Researcher: The target is an HTH iclR-type domain-containing protein from Microbacteriaceae: MKGNELVWRALADRALEGQRTWRNVADLAYEAGVPSTTAYLALERLESNGTIDRYSRGGLAVVSIDKLLTMLCAWRNLERDTLAWTTREGIGPVLDSKLGPSALGGADAANAILKGRAVADFNEHIVYLPASVNLTTLPAGKEVRVVLMDKRAAKTWSGYSSLAQTYADLFATPGWQSSEFRKALRDSFLRDREWDQEGDVR

The starting nanobody, numbered sequentially along its chain, is: EVQLVESGGGLVQPGGSLRLSCTASGMVRLIREMGWYRQAPGNQRELAATILAYGITDYADSVKGRFTISRDKNTVYLQMNSLKPEDTAVYYCHLEKVSTTFVPTNYWGQGTQVTVSS

A model of the two together, with the target as the first chain:
């Protein structure tokens, strides 16, 4: 993911966890793992379209999760971050390995967030792995997309991609099944979190 | 491969409190949810409370506001307050995970008795 996307996802993840406010941009840049200049540039578009409010003393608040997720979806380039395509059998030893953090994404993450699984069957899996993992021995396949796991994701995710990342990846994945999983996430967790025009800051 | 060890059941008066705990042992990765199901005599096993990824919780309507589920790594807790006679049941710890072949797998504890009686 690019620097602006890392900033936007950090904001989205924290807002969905109940942290809508930031005391300063430097804390956000540090958490997102980007230079402060990258964070300031990422915030300019968000301020101009009403996604955030900036405070005169340097703080900010997320006021529209809907706009923020829309931008994440629109910018998500899943192919750019794809390291390899492999088989279910080939990825198993890597997932069993203690080489570092890993996470499931896409529909697997959606199912870990959703209860009841009132959605579709799916055949493609997303596996997030850090750049340090050796992938040269993986067999070629069509079942498993291996995606680059950034440092913040490696530190903060608990075996599954975050709600915001899962939402954006489902948008970026073609097919009606991915659209149904994304709709289920929106209906279950994102519809009731619309903060637009409320002015409520936590 | 995964074993669930439950504790905290017992006999309590109406209006009392109990705290259930359950620890998963073994190599437990890719947990989808951990929680508690309950079964009263003559009834089917039903959800009491569960905690999913990212701290998302789900409660049966009959326990909302009285029960609180929480999780710390491989251990799940159920704080049960304002207990009623209708809460009397065997409470089973439940864990769902995904295998390295992307198959959902379910594990159950042996159950712990909770009895609410005057």
């Amino acid at each position: 993911m690019k620097g602006n996307e890392l900033v936007w996802r950090a904001l989205a993840d924290r807002a969905l966890e109940g942290q809508r406010t930031w005391r300063n941009v430097a804390d956000l840049a540090y958490e997102a793992g980007v230079p402060s200049t990258t964070a300031y540039l990422a915030l300019e578009r968000l301020e101009s379209n009403g996604t955030i409010d900036r405070y005169s003393r340097g703080g900010l608040a997320v006021v529209s999760i809907d706009k923020l997720l829309t931008m994440l979806c629109a910018w998500r380039n899943l192919e750019r971050d794809t390291l390899a395509w492999t088989t279910r059998e080939g990825i198993g030893p890597v997932l069993d390995s203690k080489l570092g953090p890993s996470a499931l994404g896409g529909a697997d993450a959606a199912n870990a967030i959703l209860k009841g699984r009132a959605v579709a069957d799916f055949n493609e899996h997303i596996v997030y792995l850090p750049a340090s993992v050796n992938l040269t021995t993986l067999p070629a396949g069509k079942e498993v997309r291996v995606v680059l796991m950034d440092k913040r994701a490696a530190k903060t995710w608990s075996g599954y991609s975050s709600l915001a990342q899962t939402y954006a990846d489902l948008f970026a994945t073609p097919g009606w099944q991915s659209s149904e999983f994304r709709k289920a996430l929106r209906d279950s967790f994102l519809r009731d979190r619309e903060w637009d025009q409320e002015g409520d800051v936590r | 491969e995964v074993q669930l060890v439950e504790s905290g059941g017992g006999l309590v008066q109406p209006g009392g409190s109990l705290r259930l705990s359950c620890t998963a042992s073994g190599m437990v990765r890719l947990i989808r949810e951990m929680g508690w199901y309950r079964q009263a005599p003559g009834n089917q096993r039903e959800l009491a409370a569960t905690i999913l990824a990212y701290g998302i919780t789900d409660y049966a309507d009959s326990v909302k506001g009285r029960f609180t589920i929480s999780r710390d790594k491989n251990t799940v807790y159920l704080q049960m307050n304002s207990l009623k006679p209708e809460d009397t049941a065997v409470y089973y710890c439940h864990l769902e995970k995904v295998s390295t072949t992307f198959v959902p797998t379910n594990y159950w504890g042996q159950g712990t008795q909770v009895t609410v009686s005057s």

Modeller: All structures and binding effects here are predicted from computer models, not measured.

Researcher: Does R32V+T100R help or hurt?

Modeller: It hurts predicted binding. In CDR1, Val32 removes a positive charge near target Arg117. In CDR3, Arg100 forms a salt bridge with target Asp96 but gives up threonine's packing on Leu95. Binder Ala53 also loses its backbone hydrogen bond to target Ala112, so lost fit may outweigh better charge pairing.

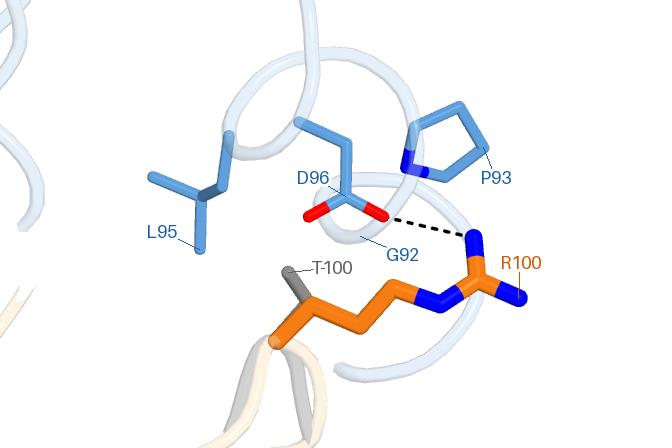
T100R near target Leu95 and Asp96, with the old side chain gray, the new one orange and target residues blue. Only one of the repeated predictions is pictured each time, with dashes for its possible hydrogen bonds; the description keeps to bonds found in a majority of the models.

Researcher: Does V98T+T100S sacrifice binding strength?

Modeller: No, predicted strength improves, and this candidate becomes the parent sequence. In CDR3, Thr98 keeps valine's packing on target Leu104 and adds a hydrogen bond to Tyr160. Ser100 stays against target Leu95 and now hydrogen-bonds to Asp96. Small hydroxyl side chains seem to supply polar partners without crowding, though either edit could be responsible.

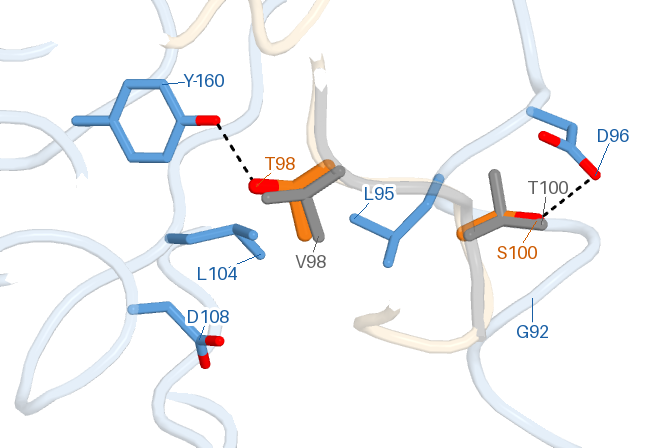
V98T+T100S with target Leu95, Asp96, Leu104 and Tyr160.

Researcher: Is the R29N+I31F candidate an upgrade or a downgrade?

Modeller: A large predicted downgrade, with no reliable bound structure. In the parent's CDR1, Arg29 hydrogen-bonds to the backbone of target Ser97, while Ile31 only grazes Tyr160. Asparagine may be too short, or phenylalanine too bulky.

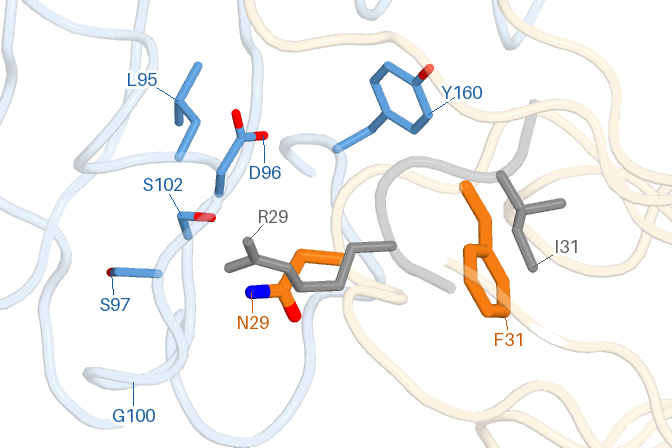
R29N+I31F near target Ser97 and Tyr160.

Researcher: With R32I+T98V, does the binder become less sticky?

Modeller: Yes, it is predicted to be less sticky. Binder Arg32 touches target Asn111, Ala112 and Tyr160 and hydrogen-bonds to the Gly116 backbone; isoleucine keeps only Ala112. Binder Val98 packs against target Tyr160 but has no hydroxyl to bond with it. Both edits remove hydrogen bonds, which plausibly explains the decline.

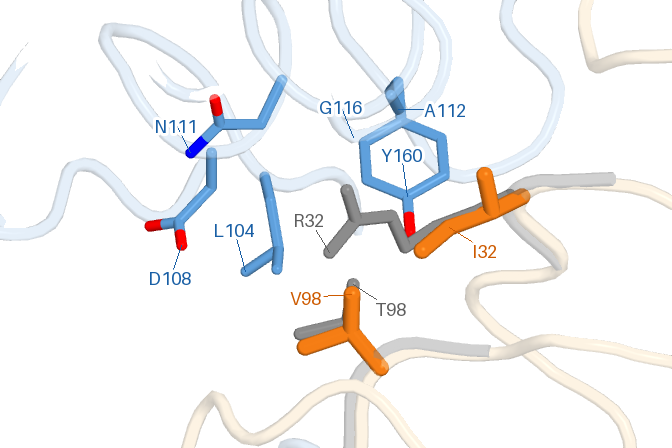
R32I+T98V with target Asn111, Ala112, Gly116 and Tyr160.

Researcher: If the binder carried E33K+F102N, would its binding get stronger?

Modeller: No, it is expected to weaken sharply, and the model cannot place it convincingly. The parent's Phe102, in CDR3, sits in a largely hydrophobic target pocket formed by Arg88, Ile91, Leu95, Leu104, His125, Val127 and Val144. Small, polar asparagine would fill that poorly. Lys33, in CDR1, would also put a positive charge where glutamate meets target Lys115.

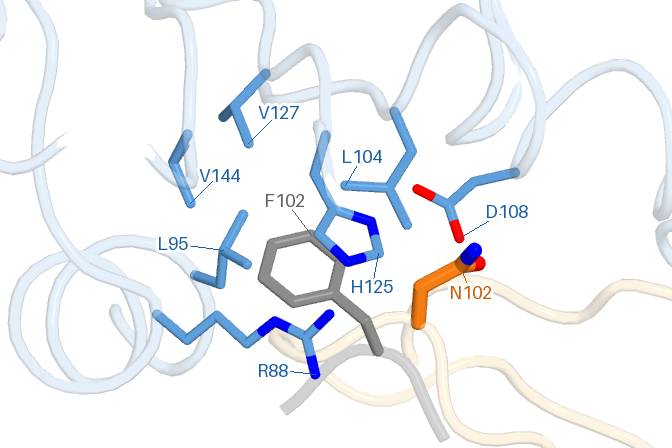
F102N laid onto the parent's pose, near target Leu95, Leu104, Val127 and Val144.

Researcher: Does T50R+L52V help or hurt?

Modeller: Neither, in the prediction. In CDR2, Arg50 presses on target Lys115 more than threonine does, but brings a like charge. Val52 loses leucine's contact with that lysine and just brushes Ala112 and Ile113. Binder Tyr54 loses two hydrogen bonds while gaining packing on target Leu163. Gains and losses may cancel.

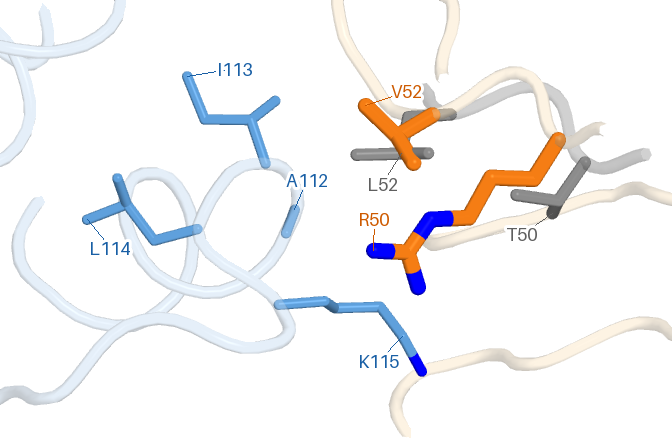
T50R+L52V beside target Ala112, Ile113 and Lys115.

Researcher: Does E33T+F102P sacrifice binding strength?

Modeller: Yes, heavily, by prediction, and no dependable pose emerges. Binder Thr33 drops the negative charge beside target Lys115, while Pro102 removes the pocket-filling ring and constrains the CDR3 backbone. Both candidates lacking Phe102 also change Glu33, so their contributions cannot be separated.

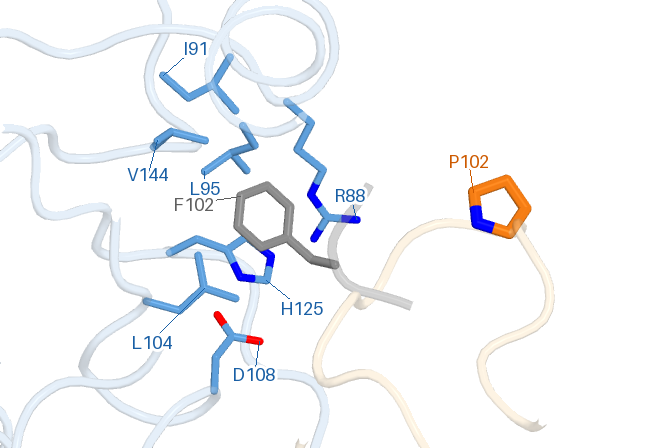
F102P laid onto the parent's pose, near target Ile91, Leu95 and Leu104.

Researcher: Is I31W+I56P an upgrade or a downgrade?

Modeller: A steep predicted downgrade, with the binder's placement left uncertain. Tryptophan adds considerable bulk at binder position 31, where isoleucine hardly meets the target. Proline replaces CDR2's Ile56, which rests on target Phe189. Crowding or a distorted loop could be responsible.

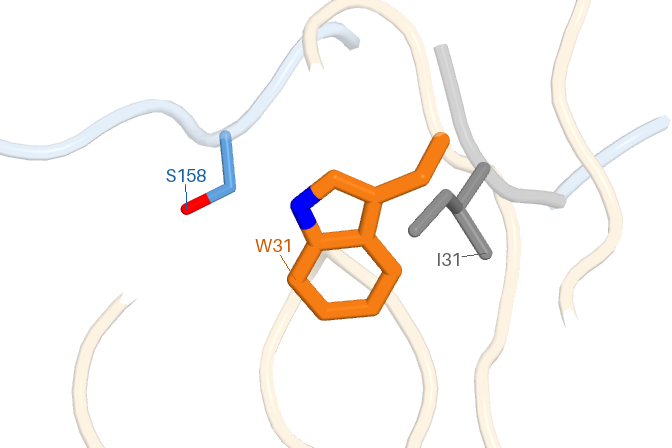
I31W near target Ser158.

Researcher: With L30F+V103K, does the binder become less sticky?

Modeller: No, it is modelled as stickier and becomes the parent sequence. In CDR1, Phe30 keeps leucine's packing on target Leu104 and Gly159 and its backbone hydrogen bond to Tyr160. The broader ring adds packing on Leu95, Ser102, Ala103 and Tyr160. Binder position 103 makes no lasting target contact either way, so the ring is the likelier cause.

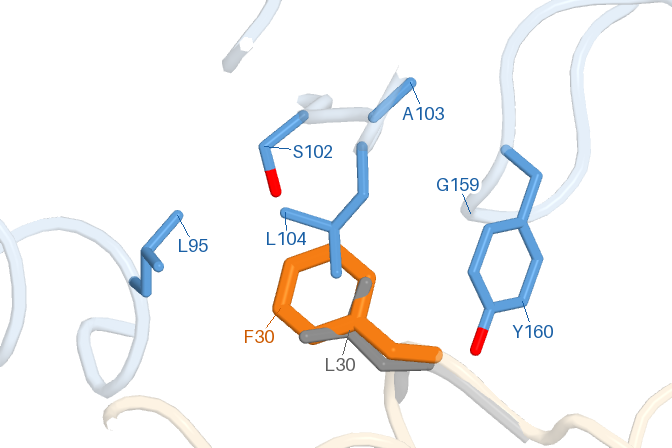
L30F with target Leu95, Ser102, Ala103, Leu104 and Tyr160.

Researcher: If the binder carried V28T+F30L, would its binding get stronger?

Modeller: No, predicted binding would weaken greatly. Returning to Leu30 gives up target Leu95, Ser102 and Ala103, which supports the ring's value. Neither valine nor threonine at binder position 28 steadily touches the target, so the contacts cannot show what that edit contributes.

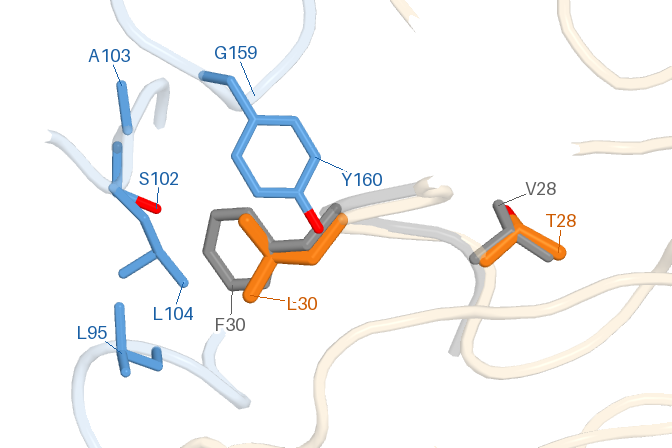
V28T+F30L with target Leu95, Ser102, Ala103 and Leu104.

Researcher: Does L52N+T101S help or hurt?

Modeller: It helps predicted binding, and both edits enter the parent sequence. Binder Asn52 trades leucine's packing on target Lys115 for hydrogen bonds to the backbone of Ala112 and Ile113. An amide can satisfy backbone groups that leucine cannot. CDR3's Ser101 only skims target Arg88, so asparagine probably matters more.

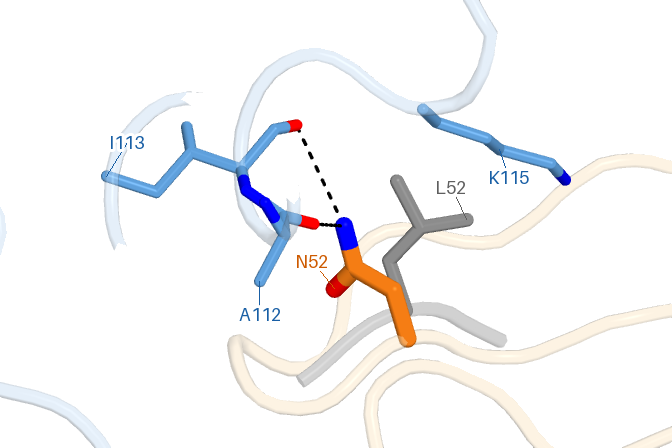
L52N with target Ala112, Ile113 and Lys115.

Researcher: Does F30Q+S100G sacrifice binding strength?

Modeller: Yes, predicted strength falls. Binder Gln30 gains hydrogen bonds to target Ser102 and Gly159 but loses the ring's packing on Leu95 and Ala103. Gly100 has no hydroxyl for target Asp96, and binder Asn52 loses both its backbone partners. The new bonds apparently fail to cover these losses.

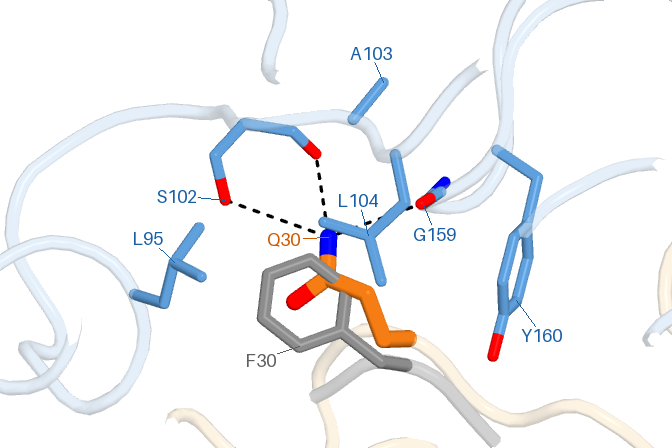
F30Q with target Leu95, Ser102, Ala103 and Gly159.

Researcher: Is F30N+I56F an upgrade or a downgrade?

Modeller: Neither; a predicted sideways move, so the parent stays. Binder Asn30 covers less surface but keeps target Leu104 and Tyr160 and hydrogen-bonds to the Gly159 backbone. Binder Phe56 exchanges target Phe189 for Ile113 and Leu163. These gains may compensate, so a ring at position 30 is not indispensable.

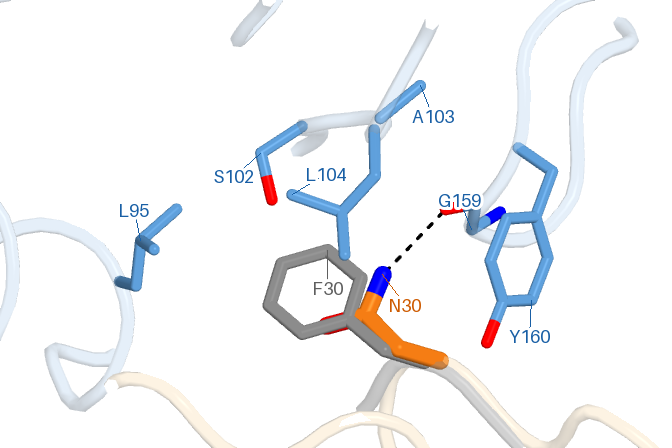
F30N with target Leu104, Gly159 and Tyr160.

Researcher: With F30L+A53W, does the binder become less sticky?

Modeller: Yes, less sticky in the prediction. Leu30 again covers less of the target. In CDR2, Trp53 extends alanine's contact with target Tyr160 to Ala112 and Ile113, but binder Tyr54 loses those same two residues, and Asn52 loses its bond to Ala112. Tryptophan seems to displace its neighbours' contacts.

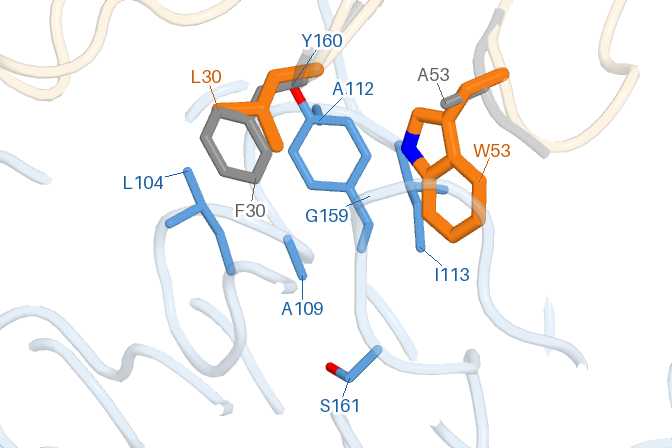
F30L+A53W with target Leu104, Ala112, Ile113 and Tyr160.

Researcher: If the binder carried R32N+Y54W, would its binding get stronger?

Modeller: No, computed binding would stay about the same. Binder Asn32 loses target Asn111 but hydrogen-bonds to the Ala112 backbone. Trp54 keeps tyrosine's contacts and adds target Ala109, and binder Glu96 gains a salt bridge with Lys115. Binder Asn52 loses both hydrogen bonds, perhaps offsetting all this.

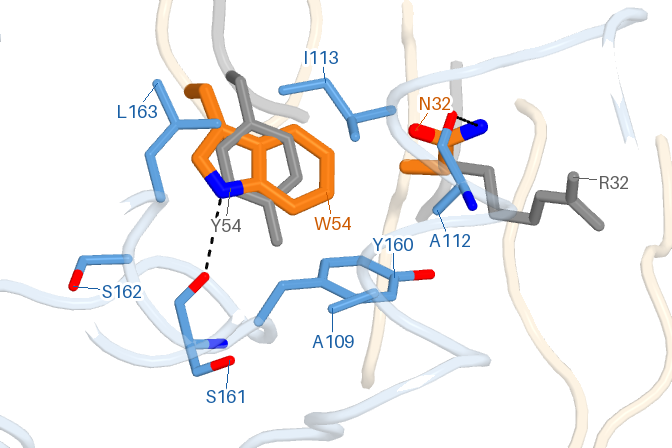
R32N+Y54W with target Ala109, Ala112, Ile113 and Tyr160.

Researcher: Does D58I+S100A help or hurt?

Modeller: Neither, as modelled. CDR2's Ile58 still touches target Lys115 but lacks aspartate's salt bridge. Binder Ala100 keeps target Gly92 while losing Leu95 and the hydrogen bond to Asp96. The contacts don't explain the tie, though these polar links may contribute little.

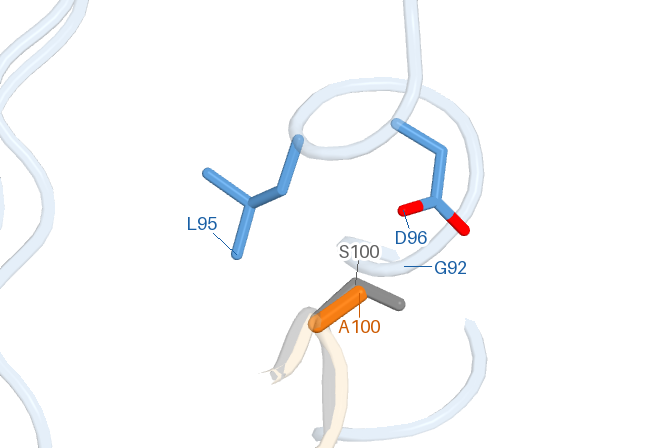
S100A with target Gly92, Leu95 and Asp96.

Researcher: Which design is best overall, and what does this target want?

Modeller: The best carries L30F+L52N+V98T+S100 from the T100S edit, together with T101S+V103K. It has a confidently modelled interface and far better predicted binding than the start: EVQLVESGGGLVQPGGSLRLSCTASGMVRFIREMGWYRQAPGNQRELAATINAYGITDYADSVKGRFTISRDKNTVYLQMNSLKPEDTAVYYCHLEKTSSSFKPTNYWGQGTQVTVSS

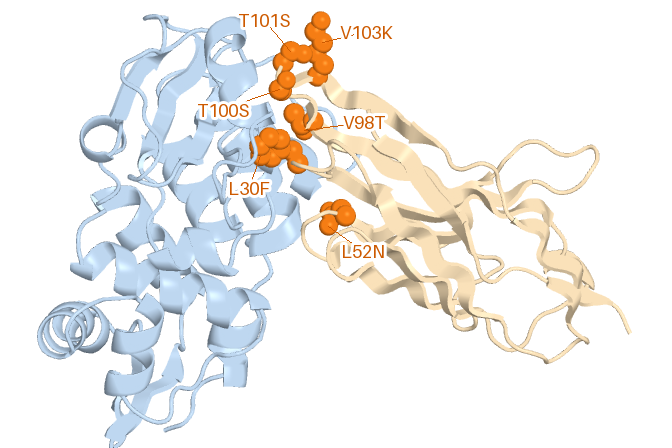
The whole final complex, with the target pale blue, the binder pale orange and side chains that differ from the start as orange spheres.

Modeller: The predictions favor aromatic packing supported by short polar side chains. Binder Phe102 fills the hydrophobic pocket around target Leu95 and Leu104, Phe30 spreads across the neighbouring loops, and tyrosine or tryptophan at 54 lies against target Ile113 and Tyr160. Around them, the favored choices are an amide at binder position 52 for the target backbone, threonine at 98 for target Tyr160, and a small residue at 100. Binder Arg29 bonds to the loop around target Ser97 and Glu33 pairs with Lys115, while the salt bridge from Asp58 looks dispensable.

The predictions argue against leucine at binder position 30, aromatic bulk at 31 or 53, valine or isoleucine at 32, proline at 56, and replacing Glu33 and Phe102. Every candidate pairs two edits, so each single-position preference remains an inference.